Substitutions in a nanobody directed at an HNH domain-containing protein

The surface covered by the nanobody in this study comprised short strands and loops near the target's amino terminus, together with neighbouring helices and a loop from later in the chain. The target was an HNH domain-containing protein from Faecalibaculum rodentium, possibly a single domain of it. All structures and binding outcomes described here were computed, and none was measured.

Target sequence: MKYGYCFLCGKWSLLERHHIFGGAYRKKSEKYGLVVDLCGIECHREGPNAAHRNKETMDKLHQYGQKKYMCEHNANIDEFRQEFGKNYL

Starting nanobody: QVQLVESGGGLVQAGGSLRLSCAASGITFDEYKMGWYRQAPGKERELVAGINLILGLRYYADSVKGRFTISRDNAKNTVYLQMNSLKPEDTAVYYCAANDIDDPEYRYWGQGTQVTVSS

The predicted pose of the binder on its target:
């Protein structure tokens, strides 16, 4: 873990890595750099907008990650779905 | 050569309103997170409001929720802070800040604009 400005709120804090696509896709998120750094309490795990607690936040992170992957790999939606199992757009 | 220029500060009576502007240059607006911080004399600089320009998500400190609104105008590369129902404890120097999405350790700061709320 390292100090920095949270990807979501911008607060300077000790940051936790959040894998945009978790579970079975955690290793792929790591491999393709689909990771964001969040402050642990407010934005990663416990606050009202935390990624693990707020569906809107998680949906927007999924959409961001899908767009990033598709842009960096020149991939279409079907190719993303084959790689990550679902279309989030 | 990133520059952030704040404006809109001033003296206002309690209960009044101000709108702060932060004009940004030298950044790619859709690759940055922006926010407003404030620092009262003798206190640490604190996050007041943030906007993730990539996700469109907005964040507010509890002390300002319902009173302050952060917004953006992409055509002008400008972020705003609308401050309503101002209280004397909102008195501070307000700073605009920007972070590159890919560099969580680095931040650009504006020079600050004074907001003074009198009773």
């Amino acid at each position: 873990m390292k100090y920095g400005y949270c990807f979501l709120c911008g607060k300077w804090s000790l940051l936790e890595r959040h894998h945009i696509f978790g579970g079975a896709y955690r290793k792929k998120s790591e491999k393709y750099g689909l990771v964001v750094d969040l402050c642990g309490i407010e934005c990663h795990r416990e606050g009202p907008n935390a990624a693990h607690r707020n569906k809107e936040t998680m949906d927007k992170l999924h959409q961001y990650g899908q767009k990033k992957y598709m842009c960096e790999h020149n991939a279409n939606i079907d190719e993303f779905r084959q790689e990550f199992g679902k279309n989030y757009l | 050569q990133v520059q952030l220029v704040e404006s809109g500060g001033g003296l206002v009576q309690a209960g009044g309103s101000l709108r702060l502007s932060c004009a940004a240059s030298g950044i790619t607006f859709d690759e940055y997170k922006m926010g407003w911080y404030r620092q009262a004399p003798g206190k640490e600089r604190e996050l007041v409001a943030g906007i993730n320009l990539i996700l469109g998500l907005r964040y507010y400190a509890d002390s300002v929720k319902g009173r302050f609104t952060i917004s953006r105008d992409n055509a002008k590369n400008t972020v705003y802070l609308q401050m309503n129902s101002l209280k004397p404890e909102d008195t501070a120097v307000y700073y605009c800040a920007a972070n590159d999405i890919d560099d969580p350790e680095y931040r650009y700061w504006g020079q600050g604009t004074q907001v003074t709320v009198s009773s």

Residues were numbered sequentially along each chain, not by an antibody convention. Every substitution was in the nanobody, and each round was made from and compared with the best design so far, the incumbent.

Round 1 introduced K33W in CDR1, where the lysine had no assignable contacts because the starting design could not be placed reliably. The substitution was predicted to strengthen binding and was kept. The tryptophan lay against target C9 and G10, its broad ring probably covering this small-residue loop better than a flexible, charged chain could.

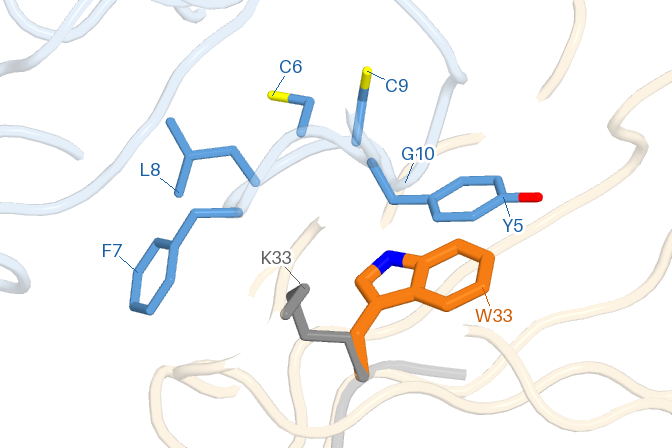
K33W beside target C9 and G10, with the old side chain gray, the new one orange and target residues blue. Throughout, dashed lines are the polar contacts of just the one model drawn; the text goes by what most predictions agree on, which may be fewer bonds.

Round 2 tested P104S in CDR3, whose proline shared a backbone hydrogen bond with target Y5. Predicted affinity was essentially unchanged, and the incumbent stood. Serine preserved the bond, which evidently did not require the proline ring.

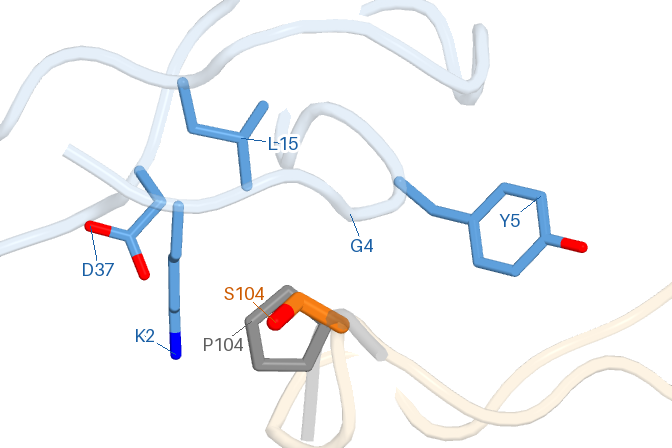
P104S near target K2 and Y5.

In round 3, Y59L replaced a CDR2 tyrosine that touched target C9 and K11 and hydrogen-bonded to the latter. No appreciable effect on binding was expected, and it was not adopted. Leucine retained only C9, suggesting that the K11 interactions were dispensable.

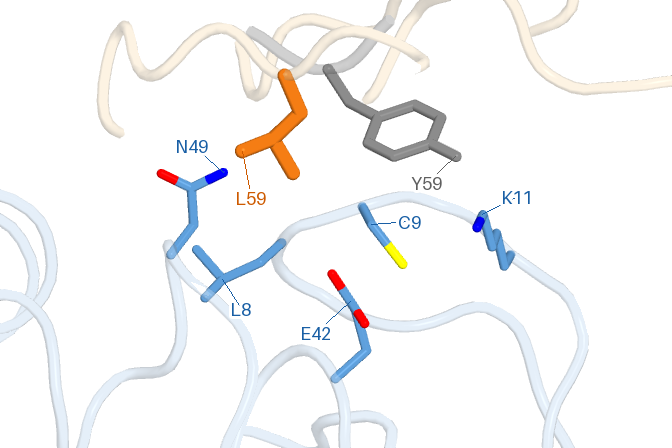
Y59L with target C9 and K11.

Round 4 combined I54N+L55R+L57S+E105L. In CDR2, I54 had met target Y64; L55 had contacted F7, K60, L61 and Y64, with a backbone hydrogen bond to K60; and L57 had rested on E56, T57 and K60. In CDR3, E105 had grazed target residues 2–5 and W12. The set was predicted to weaken binding severely and was discarded. No credible pose remained, perhaps because three hydrophobic side chains facing the helix had turned polar at once.

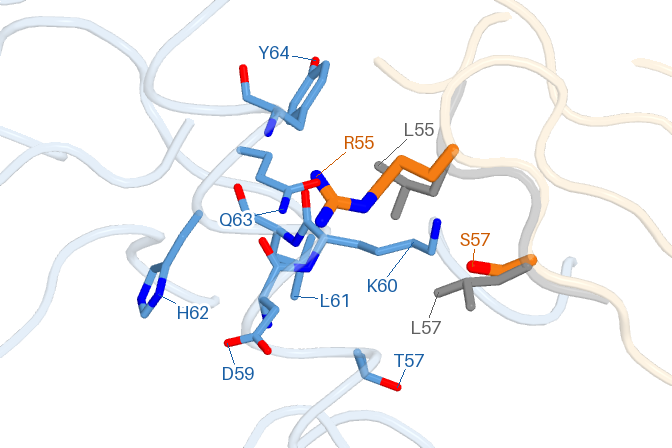
L55R and L57S, laid onto the earlier design's pose, beside target T57, K60, L61 and Y64.

Round 5 made L55I alone, at the leucine spanning target F7, K60, L61 and Y64. Predicted binding held level, and the incumbent remained. Isoleucine reached only K60 and Y64, but nanobody N52 gained contact with F7, possibly compensating.

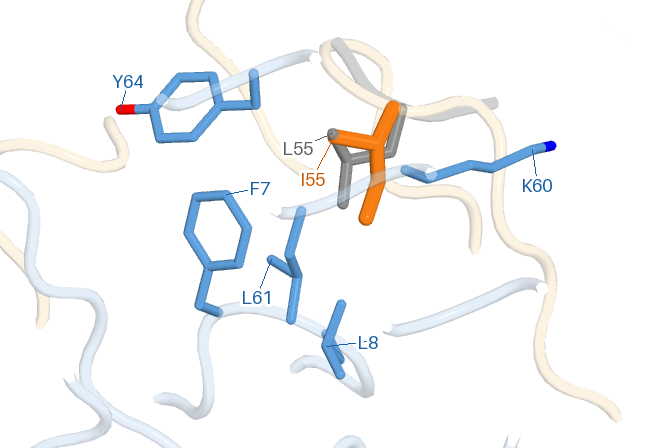
L55I among target F7, K60, L61 and Y64.

Round 6 brought N99R+Y106R into CDR3, where N99 had lain against target Y5 and Y106 had skimmed it. The pair was expected to reduce affinity sharply and was dropped. The nanobody could no longer be placed with confidence; two long cationic side chains may have crowded the region around Y5.

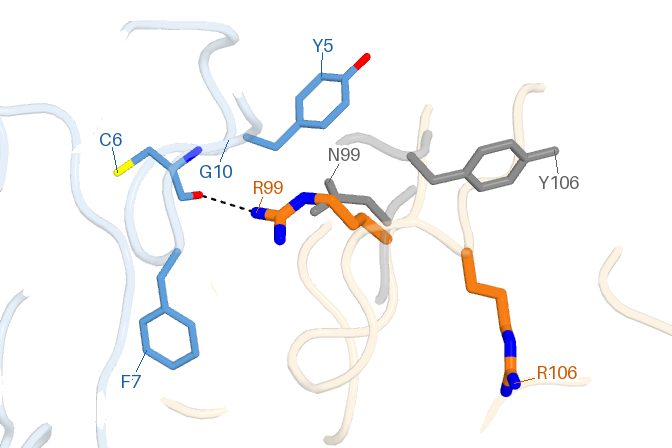
N99R and Y106R near target Y5.

Round 7 paired L57V+R107M. The leucine had contacted target E56, T57 and K60, while the CDR3 arginine had lain on Y5 and hydrogen-bonded to the G10 backbone. Together they were predicted to boost binding greatly, giving a new incumbent. Valine met target L8 and N49 instead, methionine kept Y5 without the hydrogen bond, and nanobody N52 gained F7. A closer nonpolar fit was plausible, although neither substitution could be credited separately.

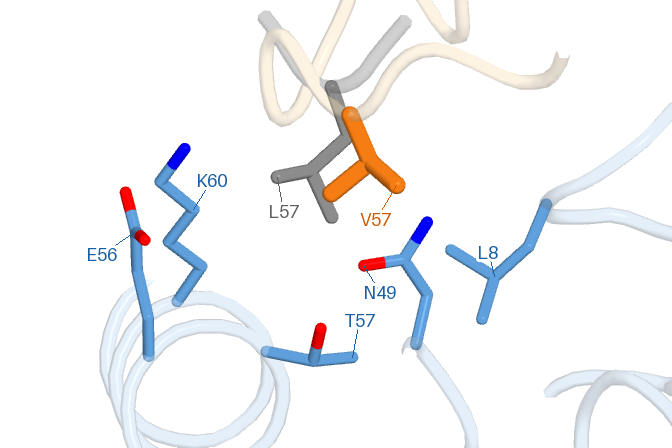
L57V with target L8, N49, T57 and K60.

In round 8, I54Y+Y59D altered an isoleucine touching target F7 and Y64 and a tyrosine touching C9. This was expected to hurt binding badly, and the variant was rejected. No dependable pose emerged. A rigid ring might have been hard to fit at 54, or a carboxylate unfavorable against C9.

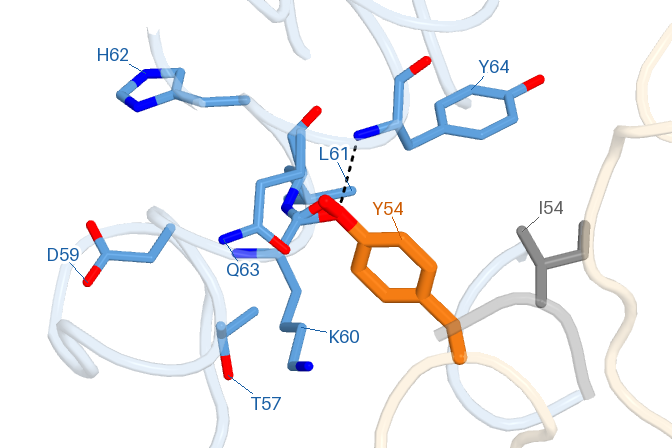
I54Y near target K60, L61 and Y64.

Round 9 applied W33V+L55I+E105I+Y106T. W33 had covered target C9 and G10 and hydrogen-bonded to the backbone of L8 and C9. L55 had held its F7 and helix contacts, E105 had brushed the strands, and Y106 had brushed Y5. Binding was predicted to diminish, so the incumbent stayed. V33 touched only target F7, I55 met L8 and the helix, I105 met W12, and T106 remained marginal. Loss of the tryptophan's surface and hydrogen bonds was a likely, though unisolated, cause.

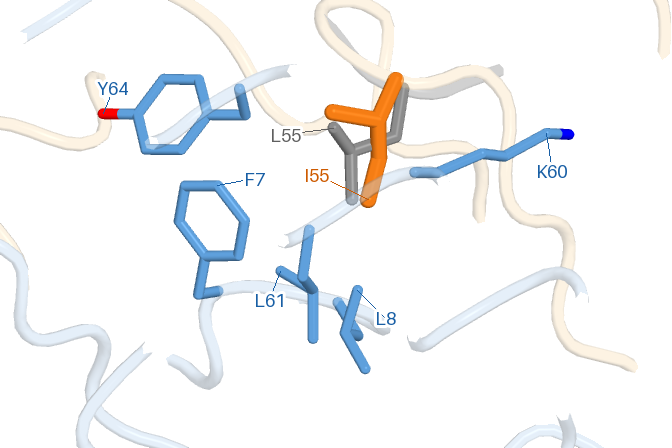
L55I with target F7, L8, K60, L61 and Y64.

Round 10 examined D102S+P104S in CDR3; D102 had no persistent target contact, and P104 had its backbone bond to Y5. The prediction showed no real shift in affinity, and neither was retained. The contacts were likewise unchanged, consistent with little demand on these side chains.

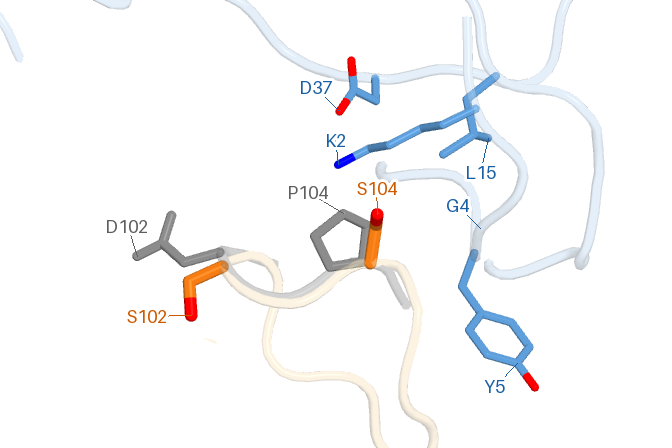
D102S and P104S, with target K2, Y5 and L15.

Round 11 comprised W33V+I54K+R58I+Y106T. W33 had gripped target residues 8–10, I54 had touched F7 and Y64, R58 in CDR2 had bonded through its backbone to N49, and Y106 had grazed Y5. These substitutions were expected to reduce affinity and were set aside. V33 kept only C9 and K54 only Y64, while positions 58 and 106 behaved as before. Suspicion again fell on the missing tryptophan.

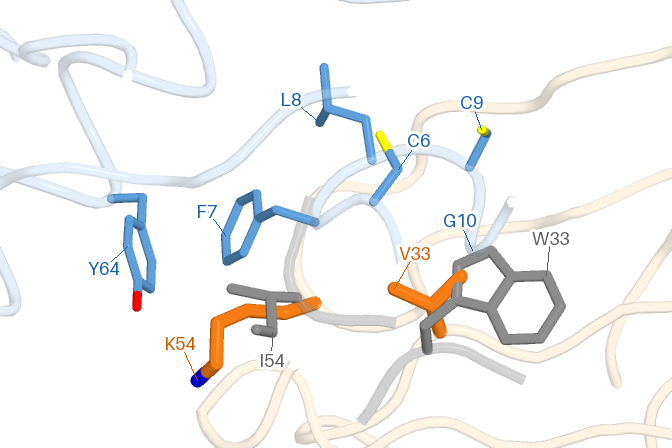
W33V and I54K, with target F7, L8, C9, G10 and Y64.

Round 12 introduced L55I+G56D+D100H+P104S. L55 had contacted target F7 and the helix, bonding to K60, which G56 in CDR2 had scarcely reached. D100 in CDR3 had no steady partner, and P104 bonded to the Y5 backbone. The combination was expected to enhance affinity and became the incumbent. I55 kept target K60, L61 and Y64, D56 took over the backbone bond to K60, S104 added a hydrogen bond to K2, and H100 found no steady partner. An acid near K60 may have helped, but no single cause was established.

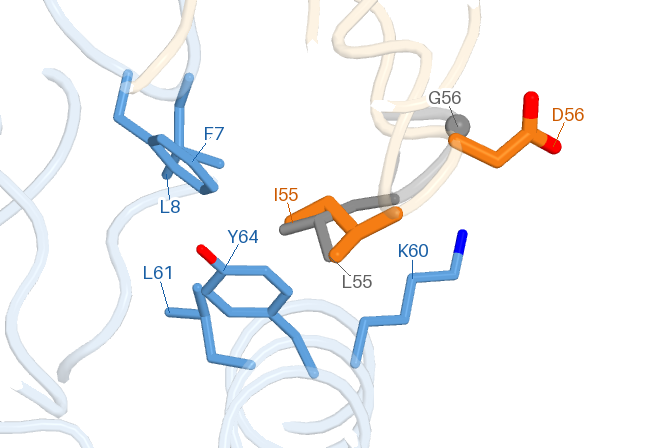
L55I and G56D beside target K60, L61 and Y64.

Round 13 tried I54L+R58E+S104Q+Y106T, at residues that had respectively touched target F7 and Y64, bonded to N49, bonded to K2 and Y5, and skimmed Y5. The set was predicted neither to help nor to hurt, and was not kept. L54 retained Y64, E58 the backbone bond, and T106 its faint contact. Q104 exchanged target K2 for L15 and further bonds to the Y5 and D37 backbones, so added contacts brought no evident net gain.

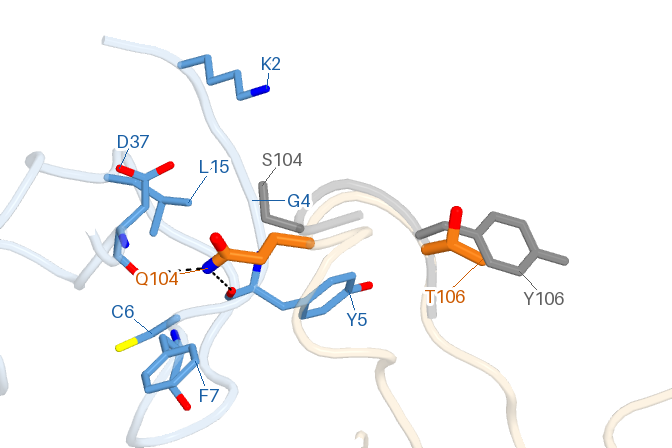
S104Q and Y106T, with target K2, Y5, L15 and D37.

Round 14 isolated E105I, replacing a glutamate that lightly touched target K2, Y3, Y5 and W12. Expected affinity stayed about the same, as did the incumbent. Isoleucine settled against W12, but nanobody S104 lost its bond to K2, perhaps offsetting this.

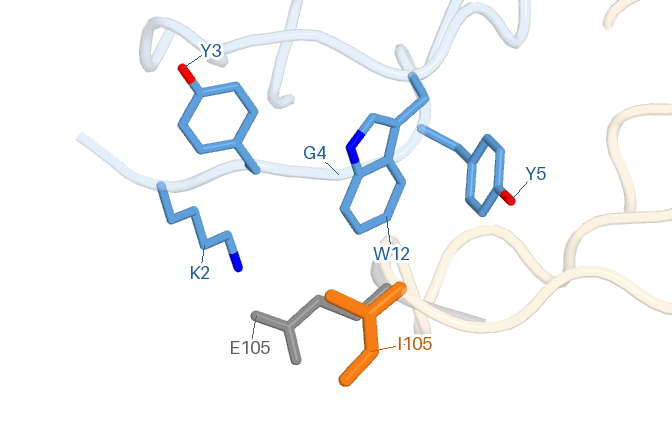
E105I near target K2, Y5 and W12.

Round 15 joined I54R+E105I, changing the isoleucine against target F7 and Y64 and the same peripheral glutamate. The pair was predicted to strengthen binding and was carried forward. R54 lay against Y64, while I105 only grazed Y3, Y5 and W12. Because E105I alone had been neutral, the arginine was implicated, by itself or in combination. A cation–aromatic interaction was conceivable, but the contacts did not explain the gain.

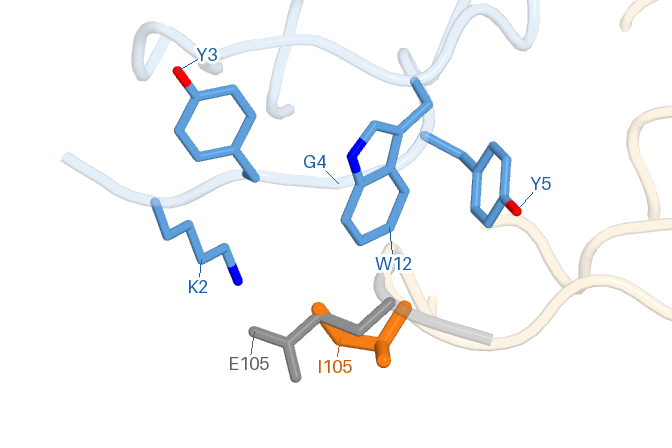
E105I beside target Y3, Y5 and W12.

Round 16 made W33V+R58T, replacing the tryptophan on target residues 8–10 and the arginine whose backbone bonded to N49. Predicted binding weakened, and the incumbent was retained. T58 preserved its bond, whereas V33 touched only C9 and formed no hydrogen bonds, again pointing to the tryptophan.

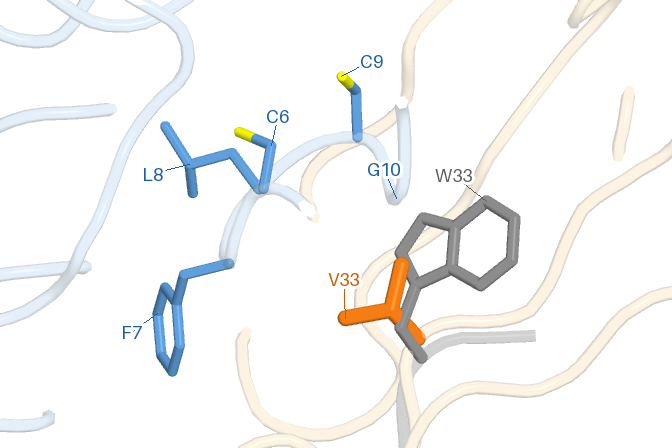
W33V with target L8, C9 and G10.

The best design overall was that of round 15, carrying K33W+I54R+L55I+G56D+L57V+D100H+P104S+E105I+R107M. It had a confidently modelled interface and was predicted to bind far more strongly than the starting nanobody.

Final nanobody: QVQLVESGGGLVQAGGSLRLSCAASGITFDEYWMGWYRQAPGKERELVAGINLRIDVRYYADSVKGRFTISRDNAKNTVYLQMNSLKPEDTAVYYCAANHIDDSIYMYWGQGTQVTVSS

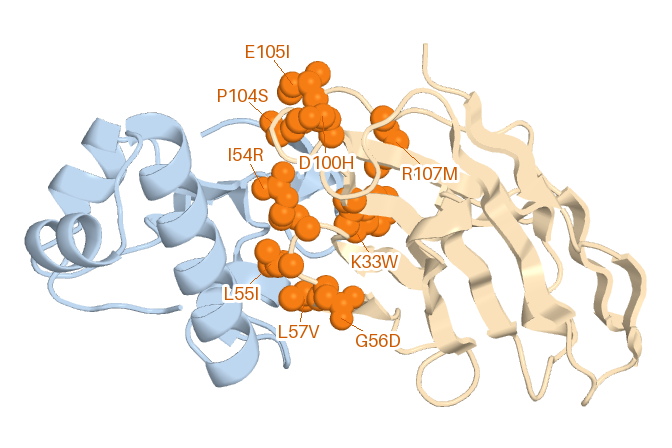
The final complex, with the target pale blue, the nanobody pale orange and side chains differing from the start as orange spheres.

The predictions favored a binder that covered target residues 7–10 and satisfied their backbone. Tryptophan at nanobody position 33 did both, supported by hydrogen bonds from N52 and framework Y37, and by framework L47 against target C9. Position 59, also beside C9, accepted tyrosine or leucine. Around target Y64, the favored arrangement was arginine at 54, an aliphatic residue at 55 and I101 from CDR3. Aspartate at 56 near target K60, valine at 57 against L8 and methionine at 107 against Y5 belonged to favorable combinations, without individual proof. Positions 58 and 104 held target N49 and Y5 through backbone bonds and appeared tolerant of varied side chains.

The predictions disfavored every variant with valine at 33, the set that made 54, 55 and 57 polar together, paired arginines at 99 and 106, and tyrosine at 54 combined with aspartate at 59.